# Tuning a minibinder against a bacteriophage protein

The starting design is a 74-residue minibinder that lays two helices against a largely helical surface of its target, a bacteriophage protein.

Target sequence: MSLLNSKTITIESGRDAGKTFVITEMPIVKADDWAMRALFTIANGGVDIGDIRPEMGMMAMAHVAIKALANIRAEDGIPLLNELLDCVQIVPSGGNARAIEFNADIRDVKTLFLLRKEALAIHIDFFTQGGGSDSNS

Starting binder: SNISMDGLSPEEQERIRREHRAFVDSLLDASDAQLDRIEELLDSGEASEEEIERALDKFNMILMVIIWHALVPN

Computed backbone of the complex, before any changes:
């Protein structure tokens, strides 16, 4: 049986405490389409990431990367980040996973940012394999 | 060695890829630290709206950096 990777999280603090979410990897065609659109959006923003090198320290890399991405227009980047939220379902207490009703189910803005990060994180292996790496080491 | 991938041995190319993945992982750690910072600002009640917005923008930029580096490993 072929299953997409998934991860369950439960919010631990704040107004959303106790809410449970299931984050599921996009099906491969959707993930590929999203990755290509993300790549072109960043490239069209005029990002020069050629200055970022693996041997740089983490703080220096973050500085260079943030400056290089500063020219991405919010109208282009935010929709891509919001599509990550389509990977997330809420699991009501005693119920089945369902689509999130954002204005009703989410009370803290930090919950949205956490969910975007977790949705991105579950895809990193797929994205790095698509970039030519196959190592699980 | 040069950081250019041209002319590198397969072993050197794999080492660069492993270092690149470690860098992407470190950016995930930075995003977690930024979430902790955002939570502190919201919980303190002392942060201005502008401080909070800048912290949220920084988080989004960290995610965009992660996306770029995950998609373009070379």
């Amino acid at each position: 049986m072929s299953l997409l990777n998934s991860k369950t999280i439960t919010i631990e603090s704040g107004r959303d405490a106790g809410k449970t979410f299931v984050i599921t990897e996009m099906p491969i065609v959707k993930a590929d389409d999203w990755a290509m659109r993300a790549l072109f959006t960043i490239a069209n923003g005029g990002v020069d990431i050629g200055d970022i090198r693996p041997e740089m320290g983490m703080m220096a890399m973050a500085h260079v990367a943030i400056k290089a991405l500063a020219n991405i227009r919010a109208e282009d980047g935010i929709p891509l980040l919001n599509e990550l939220l389509d990977c997330v379902q809420i699991v009501p207490s005693g119920g089945n996973a369902r689509a999130i009703e954002f204005n009703a189910d989410i009370r803290d803005v930090k919950t949205l940012f956490l969910l975007r990060k977790e949705a991105l994180a579950i895809h990193i292996d797929f994205f790095t394999q698509g970039g030519g790496s196959d190592s699980n080491s | 060695s040069n950081i250019s991938m041209d002319g590198l041995s397969p072993e050197e190319q794999e080492r660069i890829r492993r270092e690149h993945r470690a860098f992407v992982d470190s950016l995930l750690d930075a995003s977690d630290a930024q979430l902790d910072r955002i939570e502190e600002l919201l919980d303190s009640g002392e942060a201005s709206e502008e401080e909070i917005e800048r912290a949220l923008d920084k988080f989004n930029m960290i995610l965009m950096v992660i996306i770029w580096h995950a998609l373009v490993p070379n």

The binder's second helix supplies most of the interface, with F59, L63, M64, I67, W68 and L71 covering a hydrophobic surface that includes target L39, I42, L81, F113 and L120. The first helix adds nonpolar contacts and salt bridges, pairing binder R21, D32 and E39 with target D125, K117 and K110, respectively.

All structures and binding effects here are computed, and only experiments could confirm them. Each variant mutates the running best binder, initially the starting design.

## L56I+F59W

Predicted binding strength for the L56I+F59W variant is lower than for the running best. In the second helix, L56 and F59 both lean on target F113, and F59 also meets target K117. The variant cannot be placed reliably on the target. Crowding around F113 is plausible, but either mutation could be responsible.

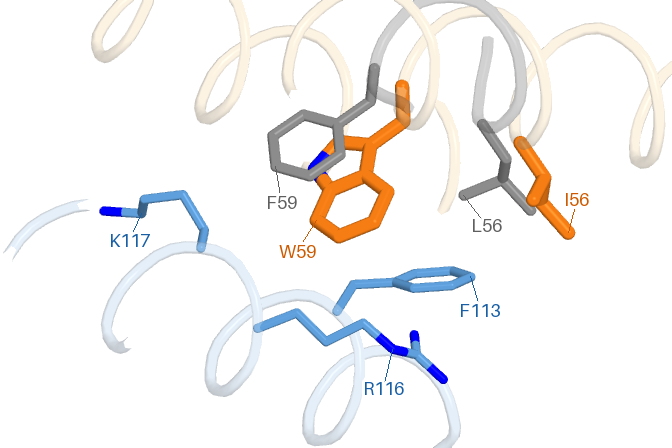
L56I+F59W, with old side chains in gray, new ones in orange, and target F113, R116 and K117 in blue. Each close-up shows one of several predicted models, with close polar atoms joined by dashes; only those that persist from model to model count as bonds in the text.

## N60V+V65L

With N60V+V65L, the binder is expected to bind less tightly. The original second-helix residues touch target leucines, N60 at L81 and V65 at L69. Extra hydrophobic bulk might seem to suit such neighbors, yet no dependable binding arrangement emerges, and the two effects cannot be separated.

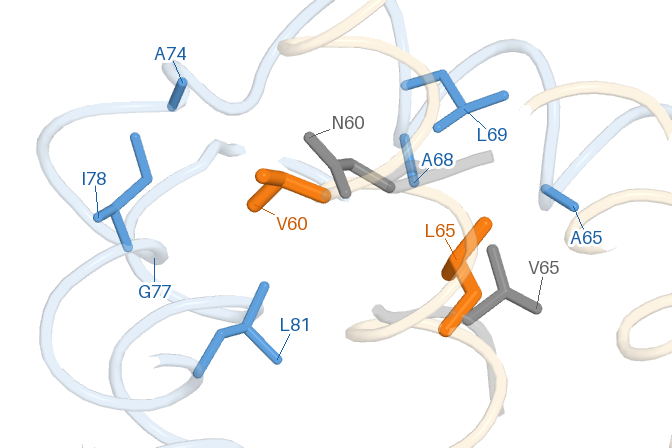
N60V+V65L beside target A65, L69 and L81.

## L63W

With L63W in place, the binder is predicted to underperform the running best. L63 sits centrally on the second helix, among target L81, R116, K117 and L120. Where the tryptophan would settle is uncertain, but its rigid double ring is probably too large for this enclosed site.

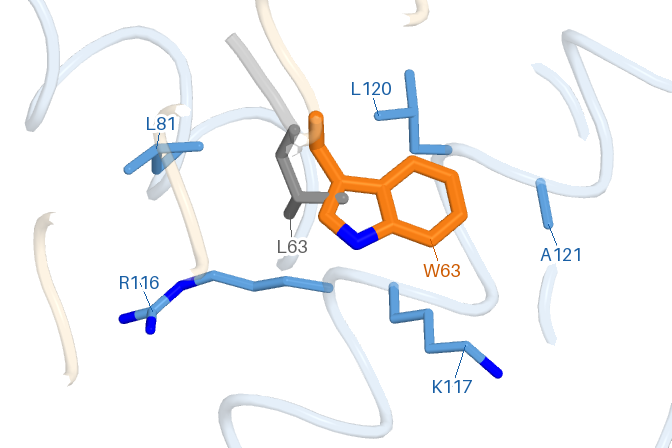
L63W among target L81, R116, K117 and L120.

## W68L

W68L likely leaves predicted complex formation about the same. Late in the second helix, tryptophan contacts target L39, I42 and I49, whereas leucine keeps I42 and reaches target I52 and A65. Binder R17 also gains a salt bridge to target D134. The gains may offset the losses, and W68 stays.

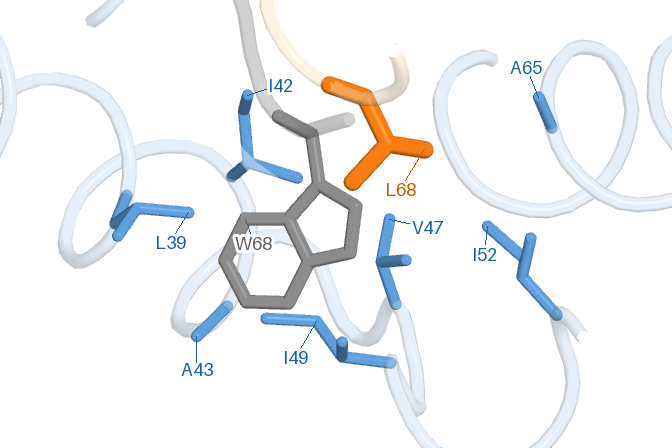
W68L with target L39, I42, I49, I52 and A65.

## R21H+L63Y

Modelled binding for R21H+L63Y seems weaker than for the running best. In the first helix, a shorter, mostly neutral histidine replaces the arginine paired with target D125. In the second, tyrosine brings a ring and a hydroxyl to leucine's place between target L81 and L120. Either could hurt, and the complex is too uncertain to say which.

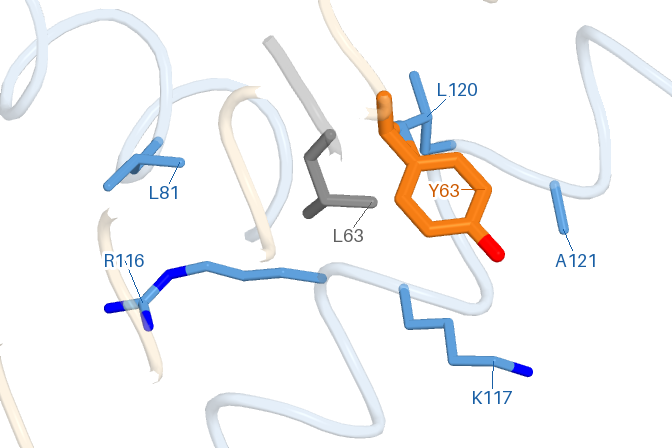
L63Y near target L81, R116, K117 and L120.

## V65Q

With V65Q, the binder is expected to bind more tightly. Valine on the second helix touches target A65 and L69. Glutamine keeps L69 and trades A65 for target I66, while the binder's own I66 picks up target I124. Glutamine's longer chain may offer nonpolar contact while leaving its amide exposed to water. V65Q is carried forward.

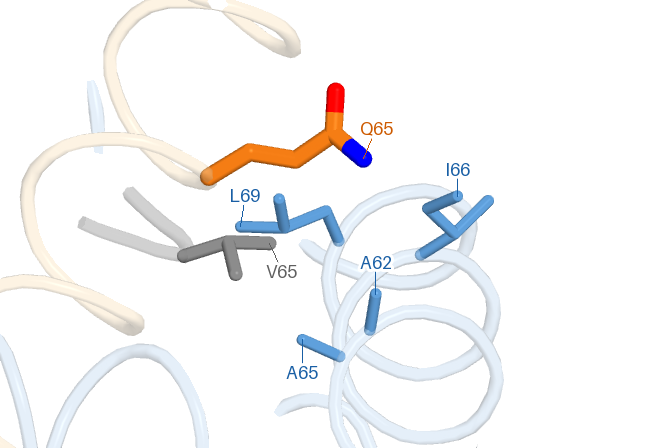
V65Q alongside target A65, I66 and L69.

## H69Y

With H69Y in place, the binder appears to match the running best in computed affinity. Histidine, late in the second helix, rests against target M61 and A62. Tyrosine keeps both, hydrogen bonds to their backbone and extends to target M58 and A65. The added contacts bring no clear benefit, perhaps because burying polar groups has its own cost, so H69 remains.

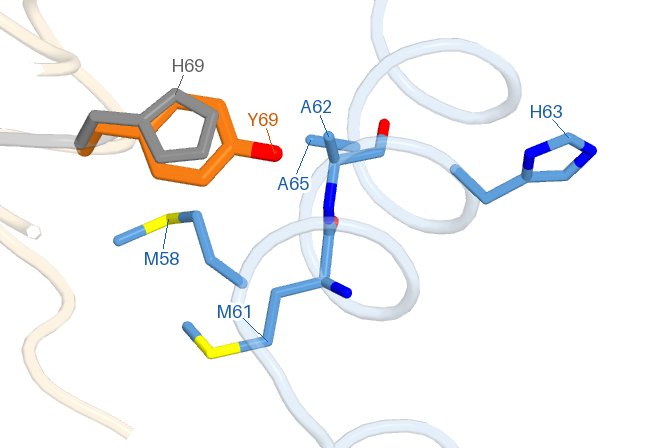
H69Y facing target M58, M61, A62 and A65.

## S4N

S4N is predicted to favor complex formation. The position lies in the binder's opening loop, where neither serine nor asparagine makes lasting contact with the target. The contacts do not explain the gain, but S4N joins the running best.

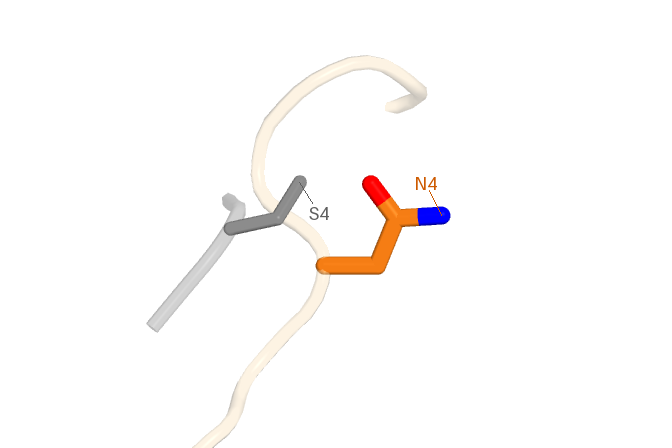
S4N, with no target residue close enough to be drawn.

## N60V

Computed binding strength for the N60V variant is far lower than for the running best. Tested alone, this replacement of the asparagine beside target L81 leaves the binder without a well-defined placement. Valine branches close to the backbone and lacks a polar amide, so shape or polarity could be the problem.

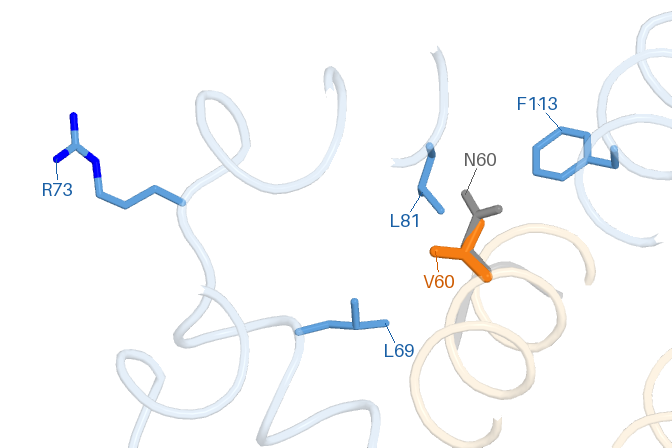
N60V with target L69, R73, L81 and F113.

## V24W+A70F

With V24W+A70F, the binder is expected to bind much less tightly. V24 in the first helix meets target I124, and A70 in the second meets target F127. Large aromatic rings at these neighboring sites may hold the proteins apart, though there is no trustworthy structure to show this or to single out either mutation.

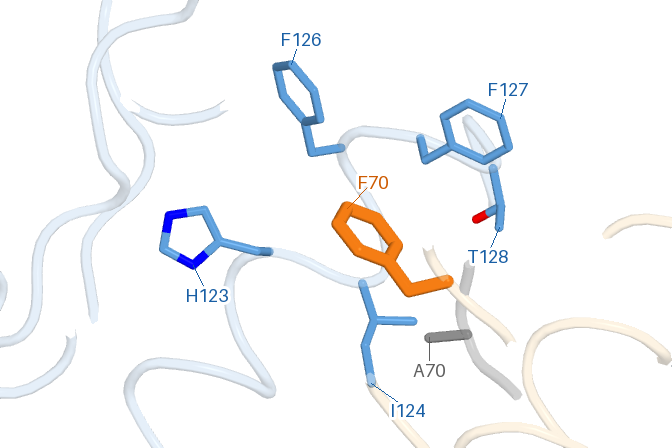
A70F near target I124, F127 and T128.

## L35K+L71V

With L35K+L71V in place, predicted binding falls far short of the running best. L35 on the first helix contacts target F113 and L114, while L71 on the second nestles among target A35, L39 and F127. The new contacts are unresolved. Putting a charge in one hydrophobic patch and shortening the side chain in another could both contribute.

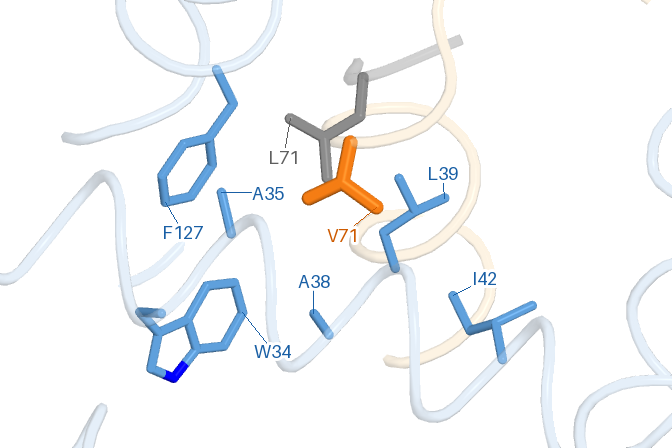
L71V among target W34, A35, L39 and F127.

## V24I

V24I likely favors complex formation, according to the prediction. Isoleucine keeps valine's contact with target I124, and its extra carbon may fill the space better or suit the first helix more. Elsewhere, binder M64 gains target G77 and binder Q65 loses target I66. V24I is kept.

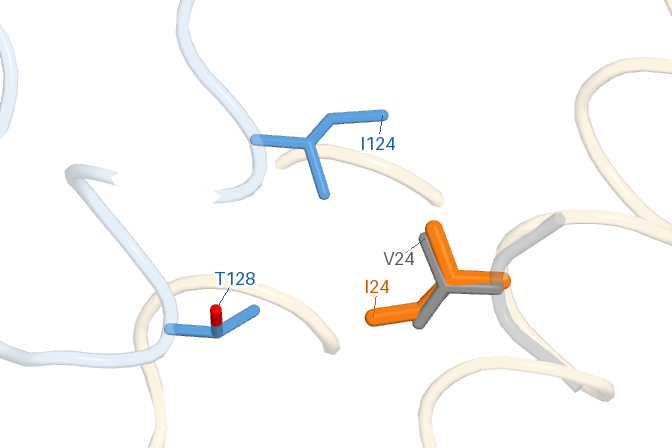
V24I beside target I124 and T128.

## D32W+L63Y

Predicted binding strength for D32W+L63Y is far below that of the running best. D32W removes the first helix's salt bridge to target K117, and L63Y again puts a ring in the leucine site bordering that same lysine. No reliable complex results. Blame cannot be divided, although every variant with an aromatic residue at binder position 63 fares worse.

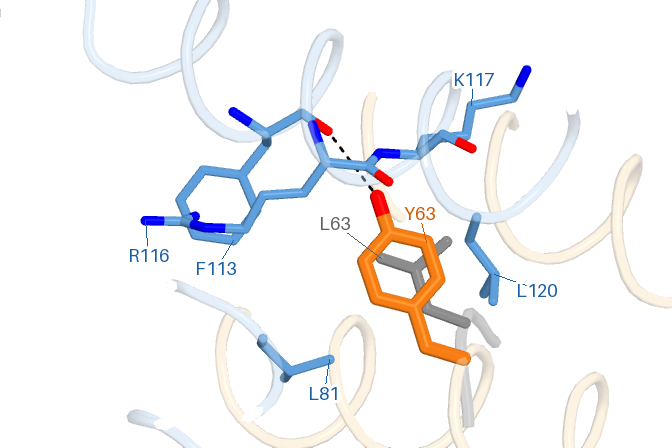
L63Y with target L81, F113, R116, K117 and L120.

## R21F

With R21F, the binder is expected to hold the target less tightly. The first-helix arginine lies against target I124 and pairs with D125, whereas phenylalanine touches only target T128. Binder F23 gains target M58 and A62, and binder M64 loses target G77. The lost charge pairing probably outweighs the new packing.

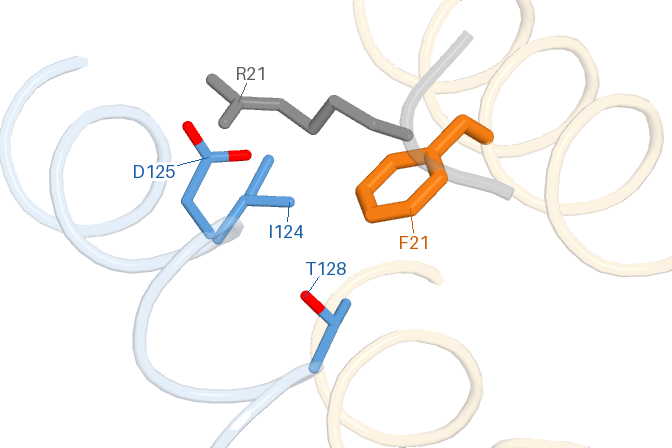
R21F near target I124, D125 and T128.

## N60W

With N60W in place, the modelled binder underperforms the running best by a wide margin. Tryptophan keeps asparagine's contact with target L81 and adds target F113 and R116. However, the binder shifts, its L63 losing target R116 and its M64 losing target G77. Together with N60V, this suggests that the site prefers a compact polar residue.

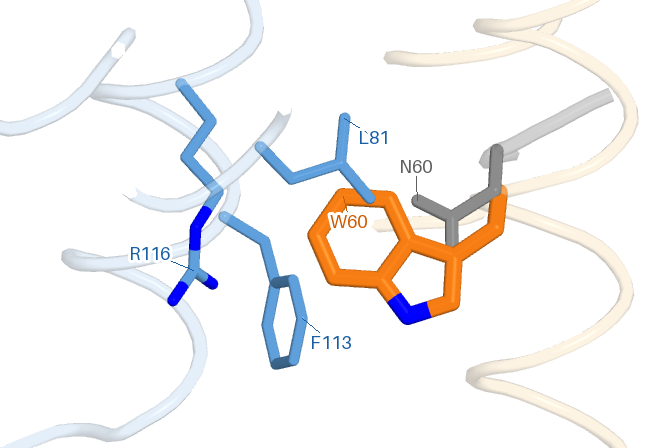
N60W against target L81, F113 and R116.

## H20N

H20N is computed to favor complex formation. Histidine at this first-helix position has no consistent target partner, but asparagine meets target M58 as the binder repositions. Binder F23, H69 and V72 gain target A62, M61 and I49, respectively. Binder M64 and I67 both lose target I42, and M64 also leaves target G77. The smaller side chain may allow a better overall fit, and H20N is carried forward.

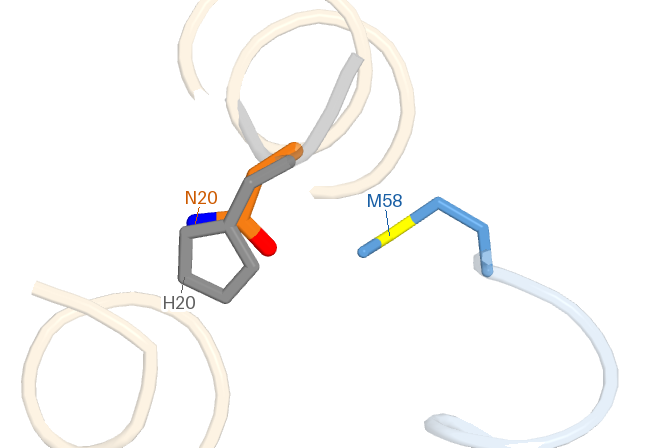
H20N beside target M58, with the old binder laid onto the new pose.

## E53Q+P73V

Predicted binding strength for the E53Q+P73V variant is higher than for the running best. Both positions are in the second helix. Residue 53 has no stable target contact before or after, and valine at 73 keeps proline's contact with target M61. Binder N74 gains a hydrogen bond to the backbone of target F127, while binder H69 loses target M61. Removing proline may relax the helix end, but the charge change could matter too. Both mutations are kept.

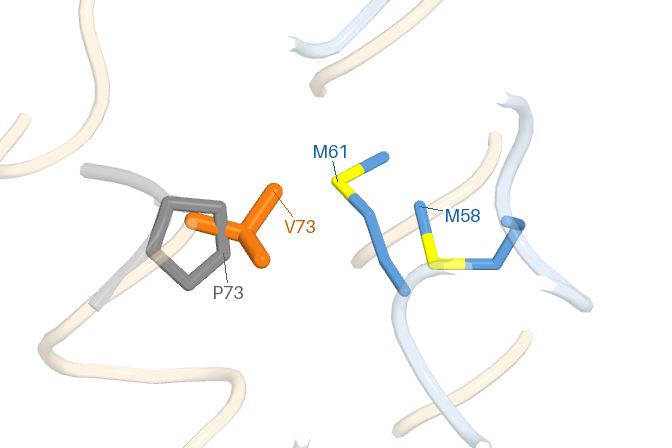
P73V next to target M58 and M61.

## E19F

With E19F, the binder is expected to bind less tightly. The first-helix glutamate only grazes target M58, while phenylalanine makes fuller contact with it. Meanwhile, binder W68 loses target L69. That loss or the missing charge may outweigh the local gain, and E19 stays.

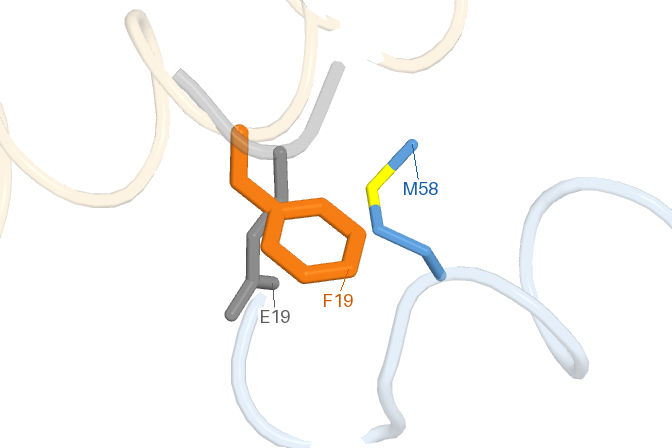
E19F beside target M58.

## The overall best design

The best design carries S4N+H20N+V24I+E53Q+V65Q+P73V. Its predicted binding is far better than the starting design's, and its interface is modelled with confidence.

Final binder: SNINMDGLSPEEQERIRRENRAFIDSLLDASDAQLDRIEELLDSGEASEEEIQRALDKFNMILMQIIWHALVVN

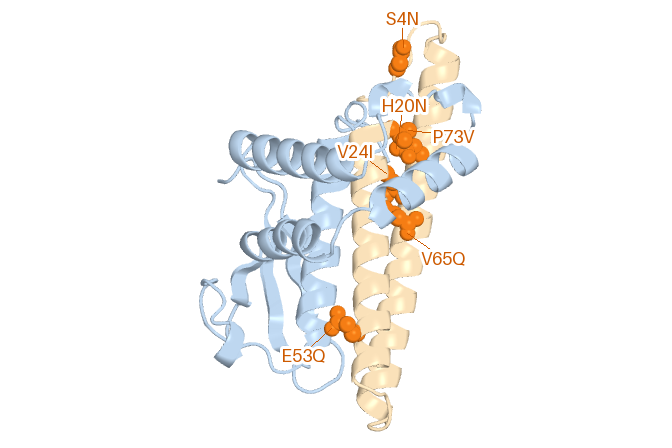
The whole final complex, with the target in pale blue, the binder in pale orange and side chains that differ from the start as orange spheres.

## What this target wants from a binder

The predictions favor a hydrophobic helix face with carefully sized side chains. Binder L56 and F59 cover target F113, L63 sits between target L81 and L120, and M64 meets target L69 and L81. Farther along, binder I67, A70 and L71 cover the patch around target W34, L39 and F127. There is some latitude nearby: binder position 68 accepts tryptophan or leucine, and 69 histidine or tyrosine.

On the first helix, the favored design places isoleucine at 24 against target I124 and leucine at 35 against target F113 and L114. It retains the salt bridges from R21, D32 and E39, although only R21 is tested alone. Polar amides also suit some nonpolar neighbors, with binder N20, N60 and Q65 favored beside target M58, L81 and L69. Asparagine at binder position 4 helps for unclear reasons, and Q53 and V73 are supported only as a pair.

The predictions argue against aromatic residues at binder positions 19, 21, 60 and 63, and against valine at 60. Evidence against large rings at 24, 32 and 70, tryptophan at 59, lysine at 35 and valine at 71 comes only from paired mutations. Hydrophobic as this target surface is, the predictions reward modest changes in fit over added bulk.